# Reshaping a three-helix binder for 6-pyruvoyl tetrahydropterin synthase

## The surface to be covered

The patch of 6-pyruvoyl tetrahydropterin synthase that this binder covers is mixed: greasy side chains lie beside histidines, with acidic residues at intervals. The enzyme helps make the cofactor tetrahydrobiopterin. The binder is a 64-residue, three-helix miniprotein. Both the structures and the verdicts below are computed; none has been measured in a laboratory.

Target sequence: MSYVVTKRLGPFSACFRNWRAETHCKFLHGHDIEFTITLEADELNEQGWVIDFGAFKPLREKLNNTFDHKVIVADDDPHRDDITALAGLGVLDAVSMVSVGCEAFAAFAAVEMANILSDRGELGRVRVASVWCYEQHNNAAGFEP

Starting binder: FLREVKREYVRRFGAERFSSAVERLAELFRGYREAVRAEGESSSAGDRFADEQAAAIERLLELR

The two are predicted to dock like this:
């Protein structure tokens, strides 16, 4: 048995594409993405919490700096170099990632939260149970480490 | 600002590559709007952000 807490972070306005898609998803388009992070622990801390909710602040900052008002481009996108070159000249802000999409974003956020827990000396007692990335109300992808 | 972006891109990579890159990027933004044309106009923050990026690329296209 474990205690769980959840935190919702976002929305972040991001622009990206799935360059391998055969549908209109292959074109650059905008999303308001949100993350739901679920942490779990078998034991509460001395305040009776899984963790202080303030522990999510570094994650909120990381997600904001990664996704908000950014063009997210896959490392293997055929147009990656053109996007990143223009970004380097300041016409847009771009972030390059190994994989692009809600599944990848959920996994990215889960790794970042685990790093934050480790930095706080709490990884182990507190675990990342899941992260869900919502690209809209009806569409989400989850990662369960 | 955009003329400076063009000048510096051309200095680093050449004029032909500038034209190709801006054309391809403009097509990537336009492609989505054309694919969902019948859907009507979106007002989300993400859609507005994407439209702003598309507009900047279209202005560079005019300068190529």
């Amino acid at each position: 048995m474990s205690y769980v807490v959840t935190k919702r972070l976002g929305p972040f306005s991001a622009c990206f594409r799935n360059w391998r898609a055969e549908t209109h998803c292959k074109f650059l388009h905008g999303h308001d993405i949100e993350f739901t992070i679920t942490l779990e622990a078998d034991e509460l801390n001395e305040q009776g919490w899984v963790i202080d909710f303030g522990a999510f602040k570094p994650l909120r900052e990381k997600l904001n700096n990664t996704f908000d008002h950014k063009v997210i481009v896959a490392d293997d996108d055929p147009h990656r170099d053109d996007i990143t070159a223009l970004a380097g000249l300041g016409v847009l802000d771009a972030v390059s990632m190994v994989s692009v999409g809600c599944e990848a974003f959920a996994a990215f956020a889960a790794v970042e939260m685990a790093n934050i827990l480790s930095d706080r000396g709490e990884l182990g007692r507190v675990r990342v149970a899941s992260v869900w990335c919502y690209e809209q109300h009806n569409n989400a992808a989850g990662f369960e480490p | 600002f955009l003329r400076e972006v063009k000048r510096e891109y051309v200095r680093r990579f050449g004029a032909e590559r500038f034209s190709s890159a801006v054309e391809r990027l403009a097509e990537l933004f336009r492609g989505y709007r054309e694919a969902v044309r019948a859907e009507g106009e979106s007002s989300s923050a993400g859609d507005r952000f994407a439209d702003e990026q598309a507009a900047a690329i279209e202005r560079l296209l005019e300068l190529r």

In the starting model, binder helix 1 lies along the target's Ala85, Leu86 and Leu89. Helix 2 runs past the target's Asp82, His79, Leu28 and His24, and helix 3 covers the strands around Ser13 to Cys15, near Asp32. Each candidate applies its swaps, always in the binder, to the best design so far, called the reference.

## The first loop and the middle helix

The Phe1→Met/Leu28→Arg/Gly31→Val/Val36→Gly candidate is built from the starting design. Toward the target, it is predicted to be the far weaker binder, so the reference stays. In the reference, Phe1 touches the target's Gly90 and Val91, Leu28 nestles among Arg17, Leu28 and His79, and Val36 meets His24. The new model is too uncertain to show replacement contacts. Placing a charged arginine beside the target's Arg17 is a plausible problem, but four swaps share the loss.

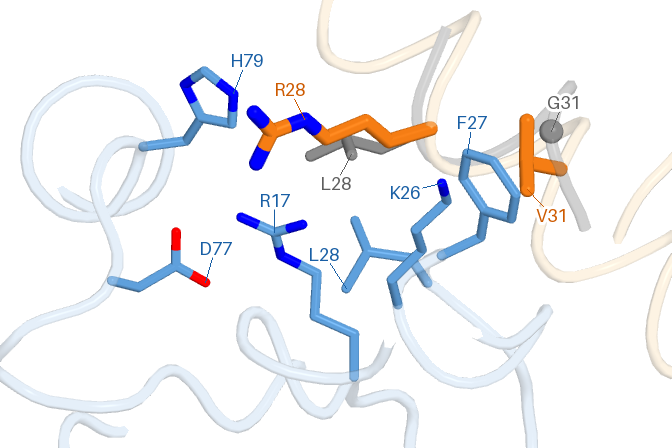
Leu28→Arg and Gly31→Val, laid onto the earlier pose near the target's Arg17, Phe27, Leu28 and His79; old side chains are gray, new ones orange and target residues blue. The close-ups each come from a single predicted structure, whose polar contacts are dashed; the description keeps to bonds found in a majority of the models.

All told, the Arg17→Gln/Tyr32→Phe/Gln53→Leu/Leu60→Glu candidate is predicted to bind the target more weakly, and it is set aside. On helix 2, Gln17 loses the salt bridge to the target's Asp82, while Phe32 keeps its predecessor's contacts with His24, Phe27 and His29. On helix 3, Leu53 gains the target's Leu92, but Glu60 gives up Val91. A charged group probably suits that greasy spot poorly, though the swaps cannot be separated.

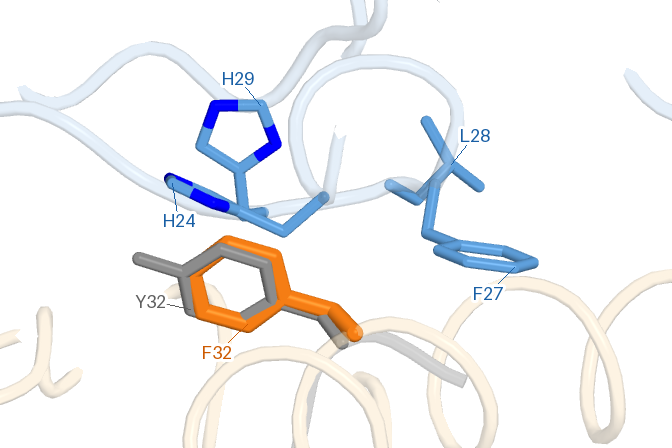
Tyr32→Phe beside the target's His24, Phe27, Leu28 and His29.

Upon Phe1→Arg/Phe13→Tyr, the complex with the target is predicted to form more readily, and both swaps enter the reference. Arg1, in the opening loop, no longer holds the target's Gly90 and Val91. Tyr13, on helix 1, still rests against the target's Ala85, as Phe13 did. These contacts do not explain the gain, nor do they show which swap matters.

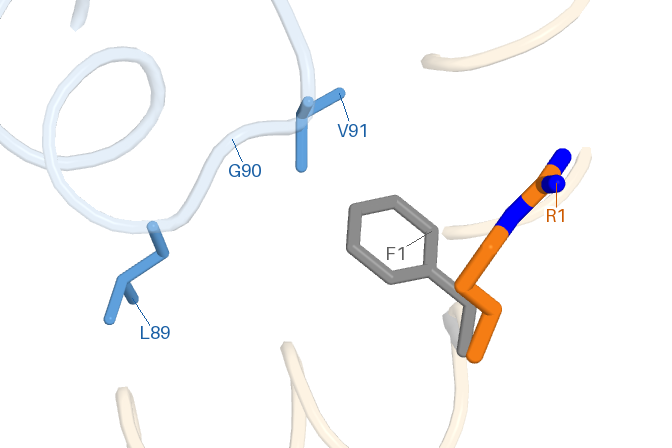
Phe1→Arg near the target's Leu89, Gly90 and Val91.

## Helix 3 and the surface around Leu28

Carrying Gly46→Arg/Glu58→Arg, the binder is predicted to be severely impaired in relation to the reference, which stays as it was. Gly46 sits early in helix 3, where its backbone hydrogen-bonds to the target's Asp32. Arg46 instead hydrogen-bonds to the target's Gln136; position 58 has no steady target contact before or after. The likely trouble is bulk, since arginine is far larger than glycine.

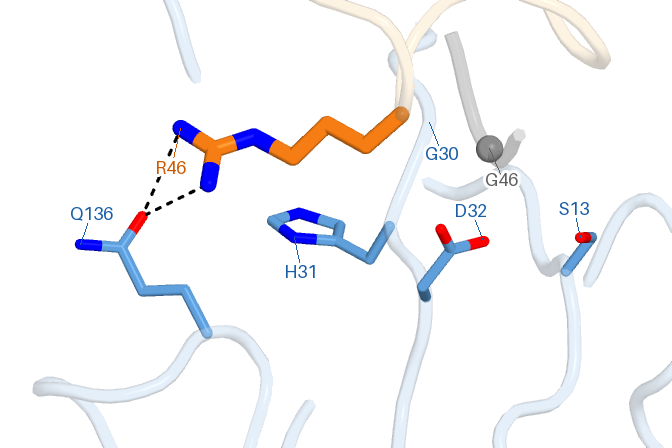
Gly46→Arg among the target's Ser13, Gly30, His31, Asp32 and Gln136.

The Glu8→Gln/Leu25→Phe/Gly31→Leu/Leu60→Trp candidate is built from the same reference. Toward the target, it is expected to be much the weaker binder and is dropped. Before the swaps, Glu8 on helix 1 lies against the target's Leu89, Leu25 on helix 2 meets Ile83, and Leu60 on helix 3 meets Val91; Gly31 only grazes Phe27. No dependable placement emerges afterward. Added bulk at three positions may be at fault, but the model cannot say where.

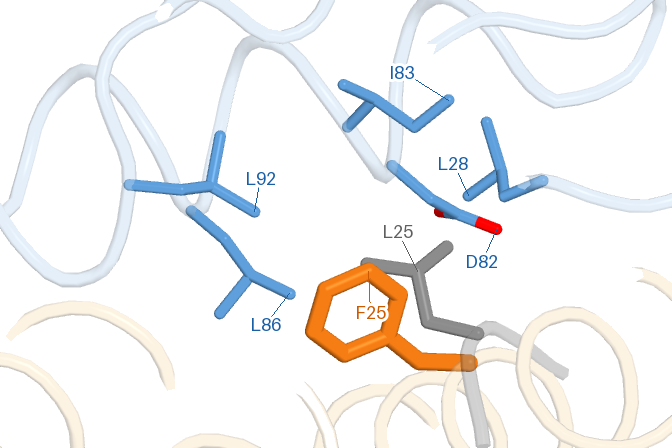
Leu25→Phe, laid onto the earlier pose near the target's Asp82, Ile83 and Leu86.

All told, the Phe29→Trp/Ser44→Phe/Gln53→Lys/Leu60→Phe candidate is predicted to bind the target far more weakly, leaving the reference unchanged. Phe29, on helix 2, normally covers the target's Cys15 and Leu28, while Leu60 covers Val91. Ser44, in the loop before helix 3, lies near Asp32, and Gln53 skirts Val71, Val91, Leu92 and Asp93. With the new pose unreliable, the contacts cannot apportion the loss; larger aromatic groups may simply fit badly.

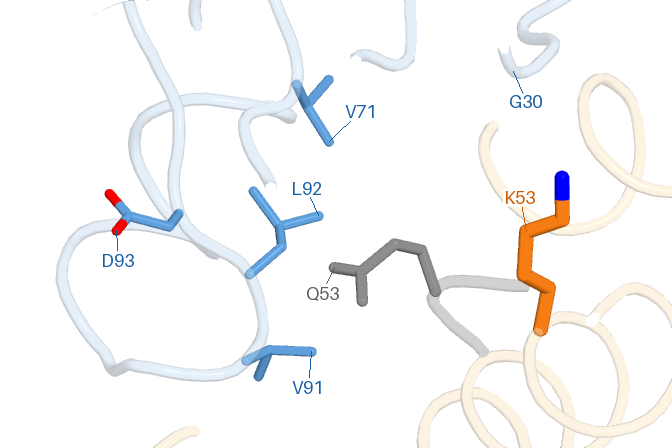
Gln53→Lys, laid onto the earlier pose near the target's Val71, Val91, Leu92 and Asp93.

Upon Arg12→Phe/Leu28→Phe/Phe29→Trp/Tyr32→Leu, the complex with the target is predicted to form far less readily, and none of the swaps is kept. Three of them alter neighboring parts of helix 2: Leu28 touches the target's Arg17, Leu28 and His79, Phe29 touches Cys15 and Leu28, and Tyr32 touches His24, Phe27 and His29. Arg12, on helix 1, merely brushes Leu89. The resulting model is not trustworthy enough to assign new contacts. Reshaping so much of one surface plausibly spoils its fit.

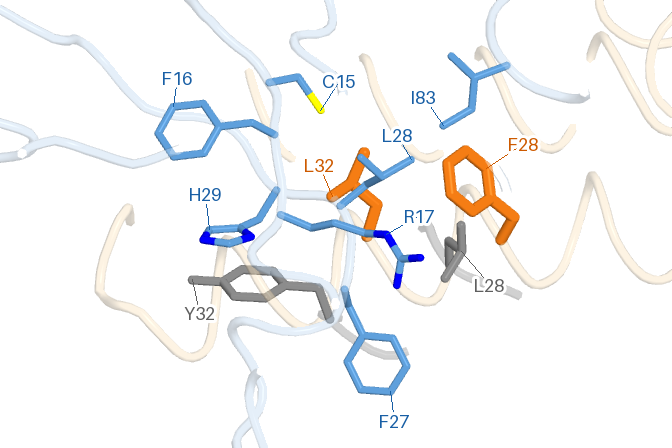
Leu28→Phe and Tyr32→Leu, laid onto the earlier pose near the target's Cys15, Arg17, Phe27, Leu28 and His29.

Carrying Leu28→Ala/Leu60→Gly, the binder is predicted to be severely impaired in relation to the reference, which holds its place. Both swaps remove greasy side chain: Leu28 from the target's Arg17, Leu28 and His79, and Leu60 from Val91. No firm pose remains to be read. Lost hydrophobic contact is a reasonable explanation, although the pair does not reveal which position counts more.

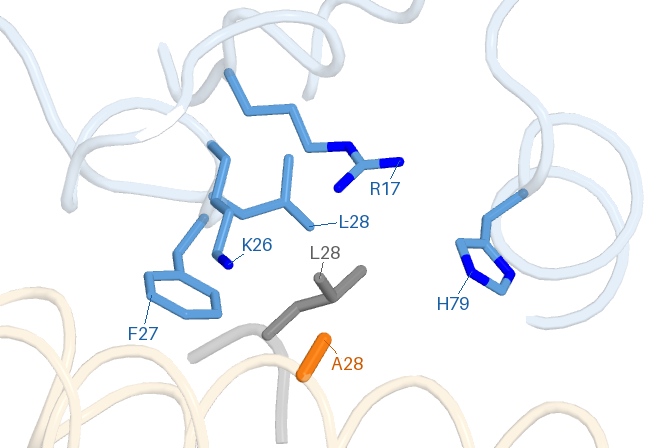
Leu28→Ala near the target's Arg17, Lys26, Phe27, Leu28 and His79.

The Arg17→Ile/Gly31→Tyr/Ser44→Ala/Gln53→Glu candidate starts from the same reference. Toward the target, it is predicted to be by far the weaker binder, and the reference stands. Arg17 normally forms a salt bridge with the target's Asp82, which isoleucine cannot replace. Gly31, Ser44 and Gln53 have only marginal contacts with the target. Losing the charge pair may contribute, but the uncertain model does not isolate it.

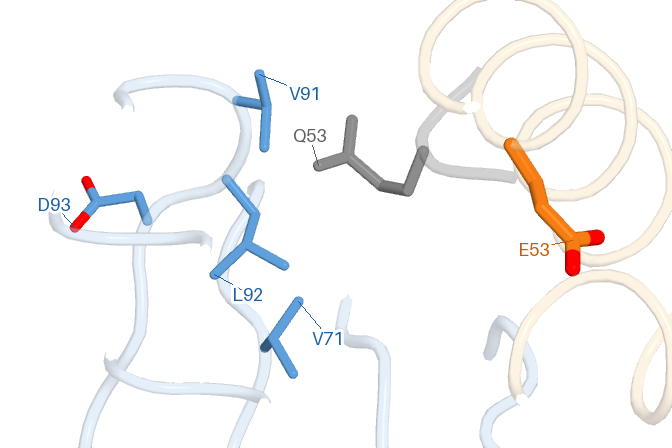
Gln53→Glu near the target's Val71, Val91, Leu92 and Asp93.

## The histidine patch and the outer face of helix 3

All told, the Arg12→Glu/Tyr32→Asp candidate is predicted to bind the target far more weakly, and it is not adopted. Asp32 of the binder hydrogen-bonds to the target's His29 and touches Leu28, but loses the tyrosine's contacts with His24 and Phe27. The binder's Val36 also leaves His24, and Glu12 finds no steady partner. A negative charge may be costly beside the greasy Phe27, though the Arg12 swap could also contribute.

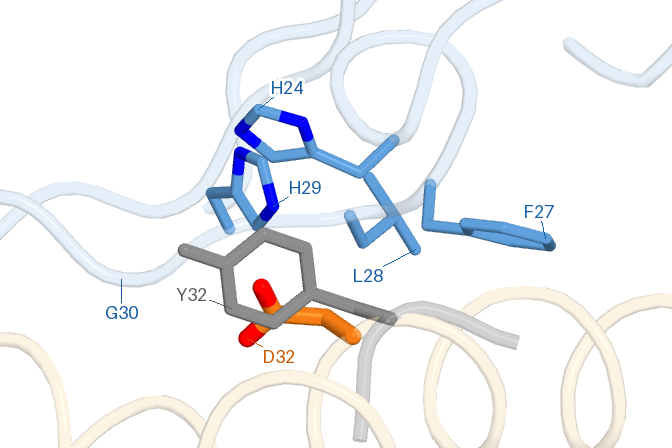
Tyr32→Asp beside the target's His24, Phe27, Leu28, His29 and Gly30.

Upon Glu52→Arg/Glu58→Asp, the complex with the target is predicted to form about as readily, so the reference is not replaced. Both positions are on helix 3 and start without steady target contact. Arg52 now lightly approaches the target's His69, Asp58 remains free, and Leu25 elsewhere gains Leu86. Such marginal changes plausibly carry little weight.

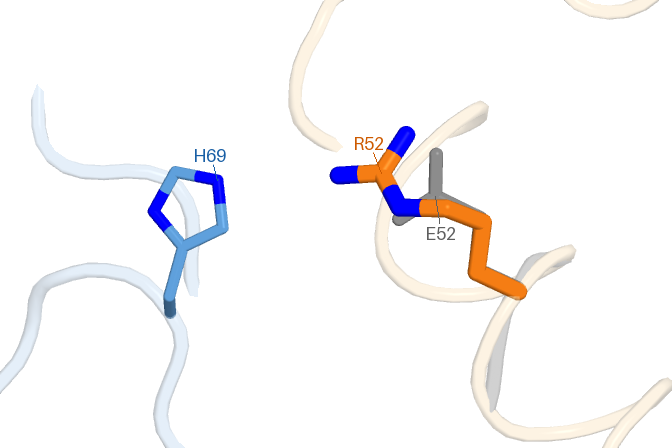
Glu52→Arg near the target's His69, in the candidate that also carries Glu58→Asp.

Carrying Arg7→Glu/Glu52→Arg, the binder is predicted to be essentially unchanged in relation to the reference, which is retained. Position 7, on helix 1, has no steady target contact with either charge. Arg52 again comes only lightly near the target's His69. With so little contact at either site, a level result is unsurprising.

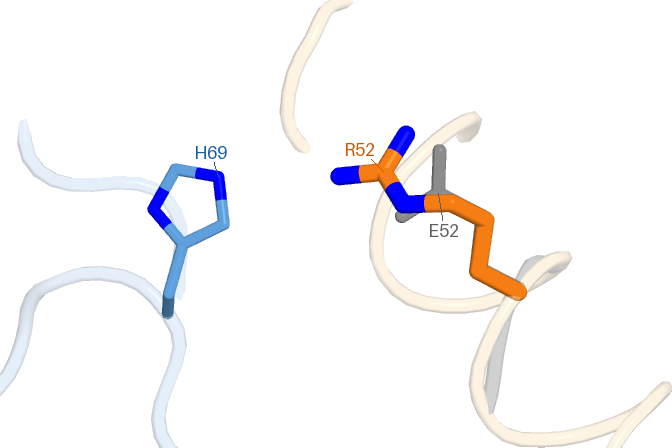
Glu52→Arg near the target's His69, in the candidate that also carries Arg7→Glu.

## The strand edge and its surroundings

The Ala45→Arg/Phe49→Val candidate is built from the unchanged reference. Toward the target, it is predicted to be neither clearly stronger nor clearly weaker, and it is not carried forward. At the start of helix 3, Arg45 gains a hydrogen bond to the target's Ser13 and a salt bridge with Asp68. Val49 keeps Ser13 and His69 but loses the phenylalanine's hold on Ala14, Cys15 and Lys70. Elsewhere, Ile57 gains Leu92 and Tyr32 loses Phe27. The new charge pair may offset the smaller side chain.

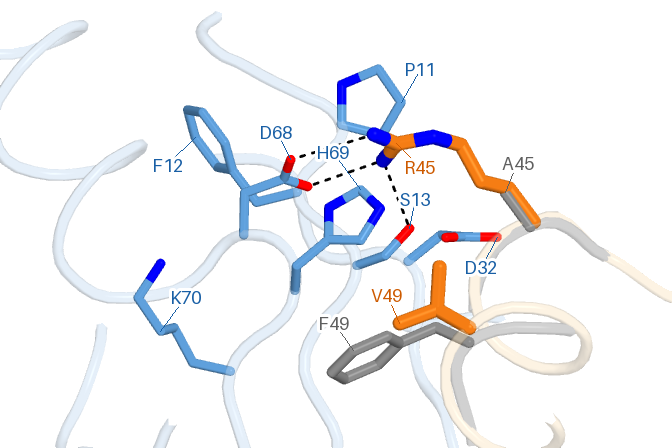
Ala45→Arg and Phe49→Val near the target's Ser13, Asp32, Asp68, His69 and Lys70.

All told, the Tyr32→Gln/Gln53→Val candidate is predicted to bind the target about equally well, and the reference remains. Gln32 retains the target's His29 but loses His24 and Phe27; Val53 gains Leu92. Leu25 picks up Asp82 and Leu86, whereas Arg17 loses its salt bridge to Asp82 and Val36 loses His24. Gains in greasy contact may balance these losses, so this result does not prove that the tyrosine is dispensable.

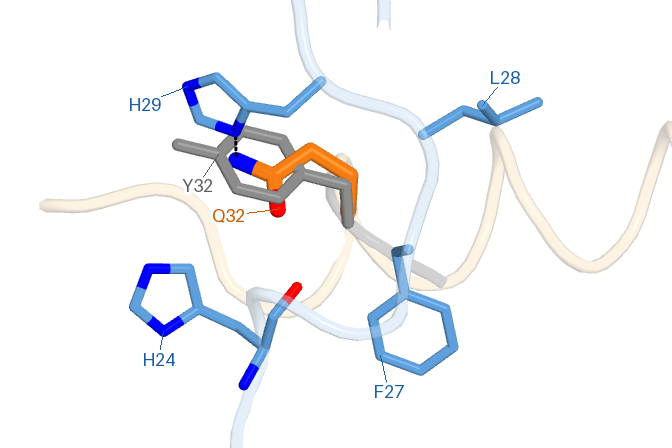
Tyr32→Gln beside the target's His24, Phe27, Leu28 and His29.

Upon Val36→Gln/Gly46→Ala, the complex with the target is predicted to form about as readily, and neither swap is adopted. Gln36, on helix 2, loses the target's His24. Ala46 touches the target's His31 but no longer makes the backbone hydrogen bond to Asp32, and Tyr32 loses Phe27. Alanine is probably small enough to be accommodated where glycine stood.

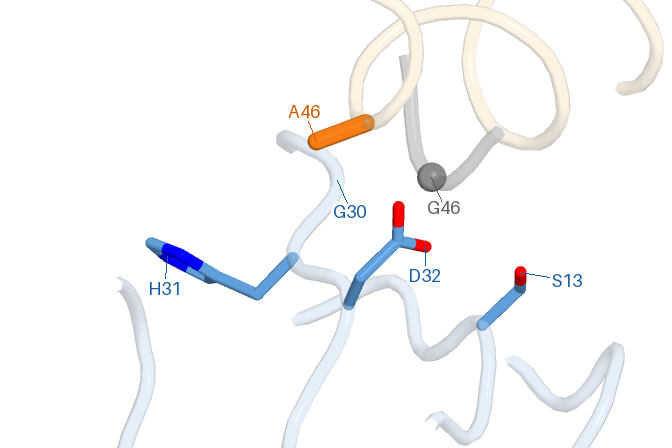
Gly46→Ala near the target's Ser13, Gly30, His31 and Asp32.

Carrying Ala35→Tyr/Phe49→Trp/Ala50→Gln/Ile57→Tyr, the binder is predicted to be severely impaired in relation to the reference, which does not change. Ala35 normally meets the target's His24, and Phe49 covers Ser13 through Cys15 plus His69 and Lys70. Ala50 and Ile57 make lighter contacts along helix 3. No reliable new arrangement appears. Four larger side chains may crowd the interface, but their effects are not separated.

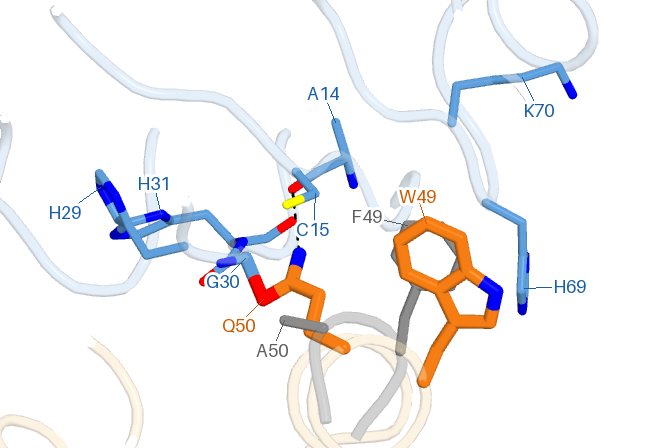
Phe49→Trp and Ala50→Gln near the target's Ala14, Cys15, His29, His69 and Lys70.

## Helix 1 and the Asp82 region

The Leu2→Pro/Arg3→Glu/Glu52→Arg/Glu58→Asp candidate is built from the reference. Toward the target, it is predicted to be the stronger binder, and all four swaps are carried forward. Arg52 lightly approaches the target's His69; the other three have no steady target contact. Since the swaps at 52 and 58 are level on their own, the gain points to positions 2 and 3, singly or together. The interface contacts do not explain how they help.

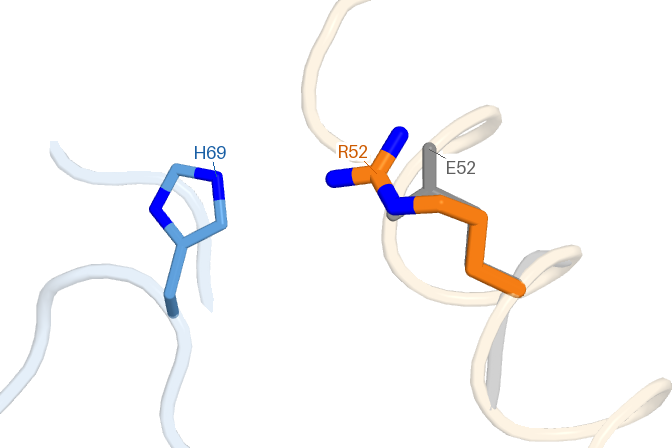
Glu52→Arg near the target's His69, in the candidate that also carries Leu2→Pro, Arg3→Glu and Glu58→Asp.

All told, the Arg24→Gln/Ser43→Asn candidate is predicted to bind the target more strongly, and both swaps join the reference. On helix 2, Gln24 gives up a salt bridge with the target's Asp82 but keeps touching His79 and adds a hydrogen bond to it. The binder's Tyr9 gains a hydrogen bond to Asp82. Asn43, in the loop, has no steady target contact. The new polar contacts may compensate for the lost charge pair, though the two swaps are not tested apart.

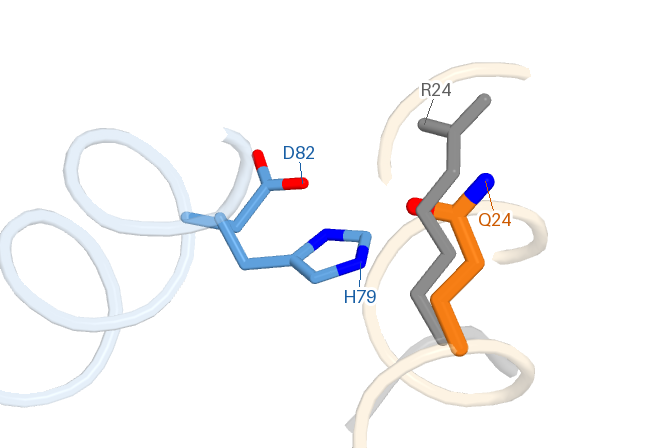
Arg24→Gln near the target's His79 and Asp82.

Upon Arg17→Met/Leu60→Phe, the complex with the target is predicted to form far less readily, so neither swap is kept. Met17 loses the salt bridge to the target's Asp82, Phe60 loses Val91, and the whole binder shifts its pose. Methionine's lack of charge may matter, but the companion swap leaves the cause shared.

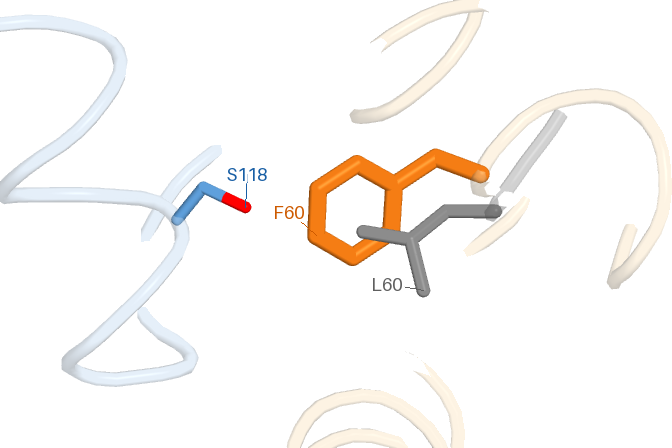
Leu60→Phe near the target's Ser118, with the old binder laid onto the new pose.

## The assembled interface

The best design is therefore the reference carrying Phe1→Arg, Leu2→Pro, Arg3→Glu, Phe13→Tyr, Arg24→Gln, Ser43→Asn, Glu52→Arg and Glu58→Asp. It is predicted to bind far better than the starting design, with a confidently modelled interface.

Final binder: RPEEVKREYVRRYGAERFSSAVEQLAELFRGYREAVRAEGESNSAGDRFADRQAAAIDRLLELR

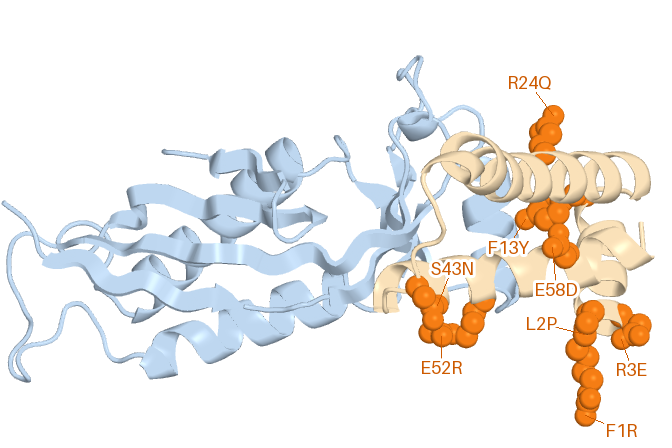
The whole final complex, with the target pale blue, the binder pale orange and the side chains that differ from the start as orange spheres.

## What this target wants from a binder

The predictions favor a greasy core on helix 2: Leu28 against the target's Arg17, Leu28 and His79, and Phe29 against Cys15 and Leu28. Every replacement tried at these positions accompanies a large predicted loss, but always alongside other swaps. Leu60 also looks worth keeping against the target's Val91, with the same caution.

Near the target's Asp82, the favored arrangement keeps Arg17 for charge pairing, with Tyr9 and Gln24 supplying polar contacts to Asp82 and His79. Arg17's salt bridge is not an absolute rule: it disappears in one candidate predicted to be level with its reference. At position 32, tyrosine suits the histidine patch. Glutamine can be tolerated in combination, while aspartate looks risky.

Along the strands, Phe49 offers broad contact, though valine paired with Arg45 is predicted to hold level. Position 46 favors a small residue: glycine or alanine appears acceptable, whereas arginine accompanies a severe loss. It also seems prudent to avoid bulk at Gly31, where every larger residue tried falls in a much weaker candidate, though never alone.

Finally, the useful swaps at the start of helix 1 lack steady target contacts. The predictions favor testing such positions too, while keeping the main contact surface largely intact.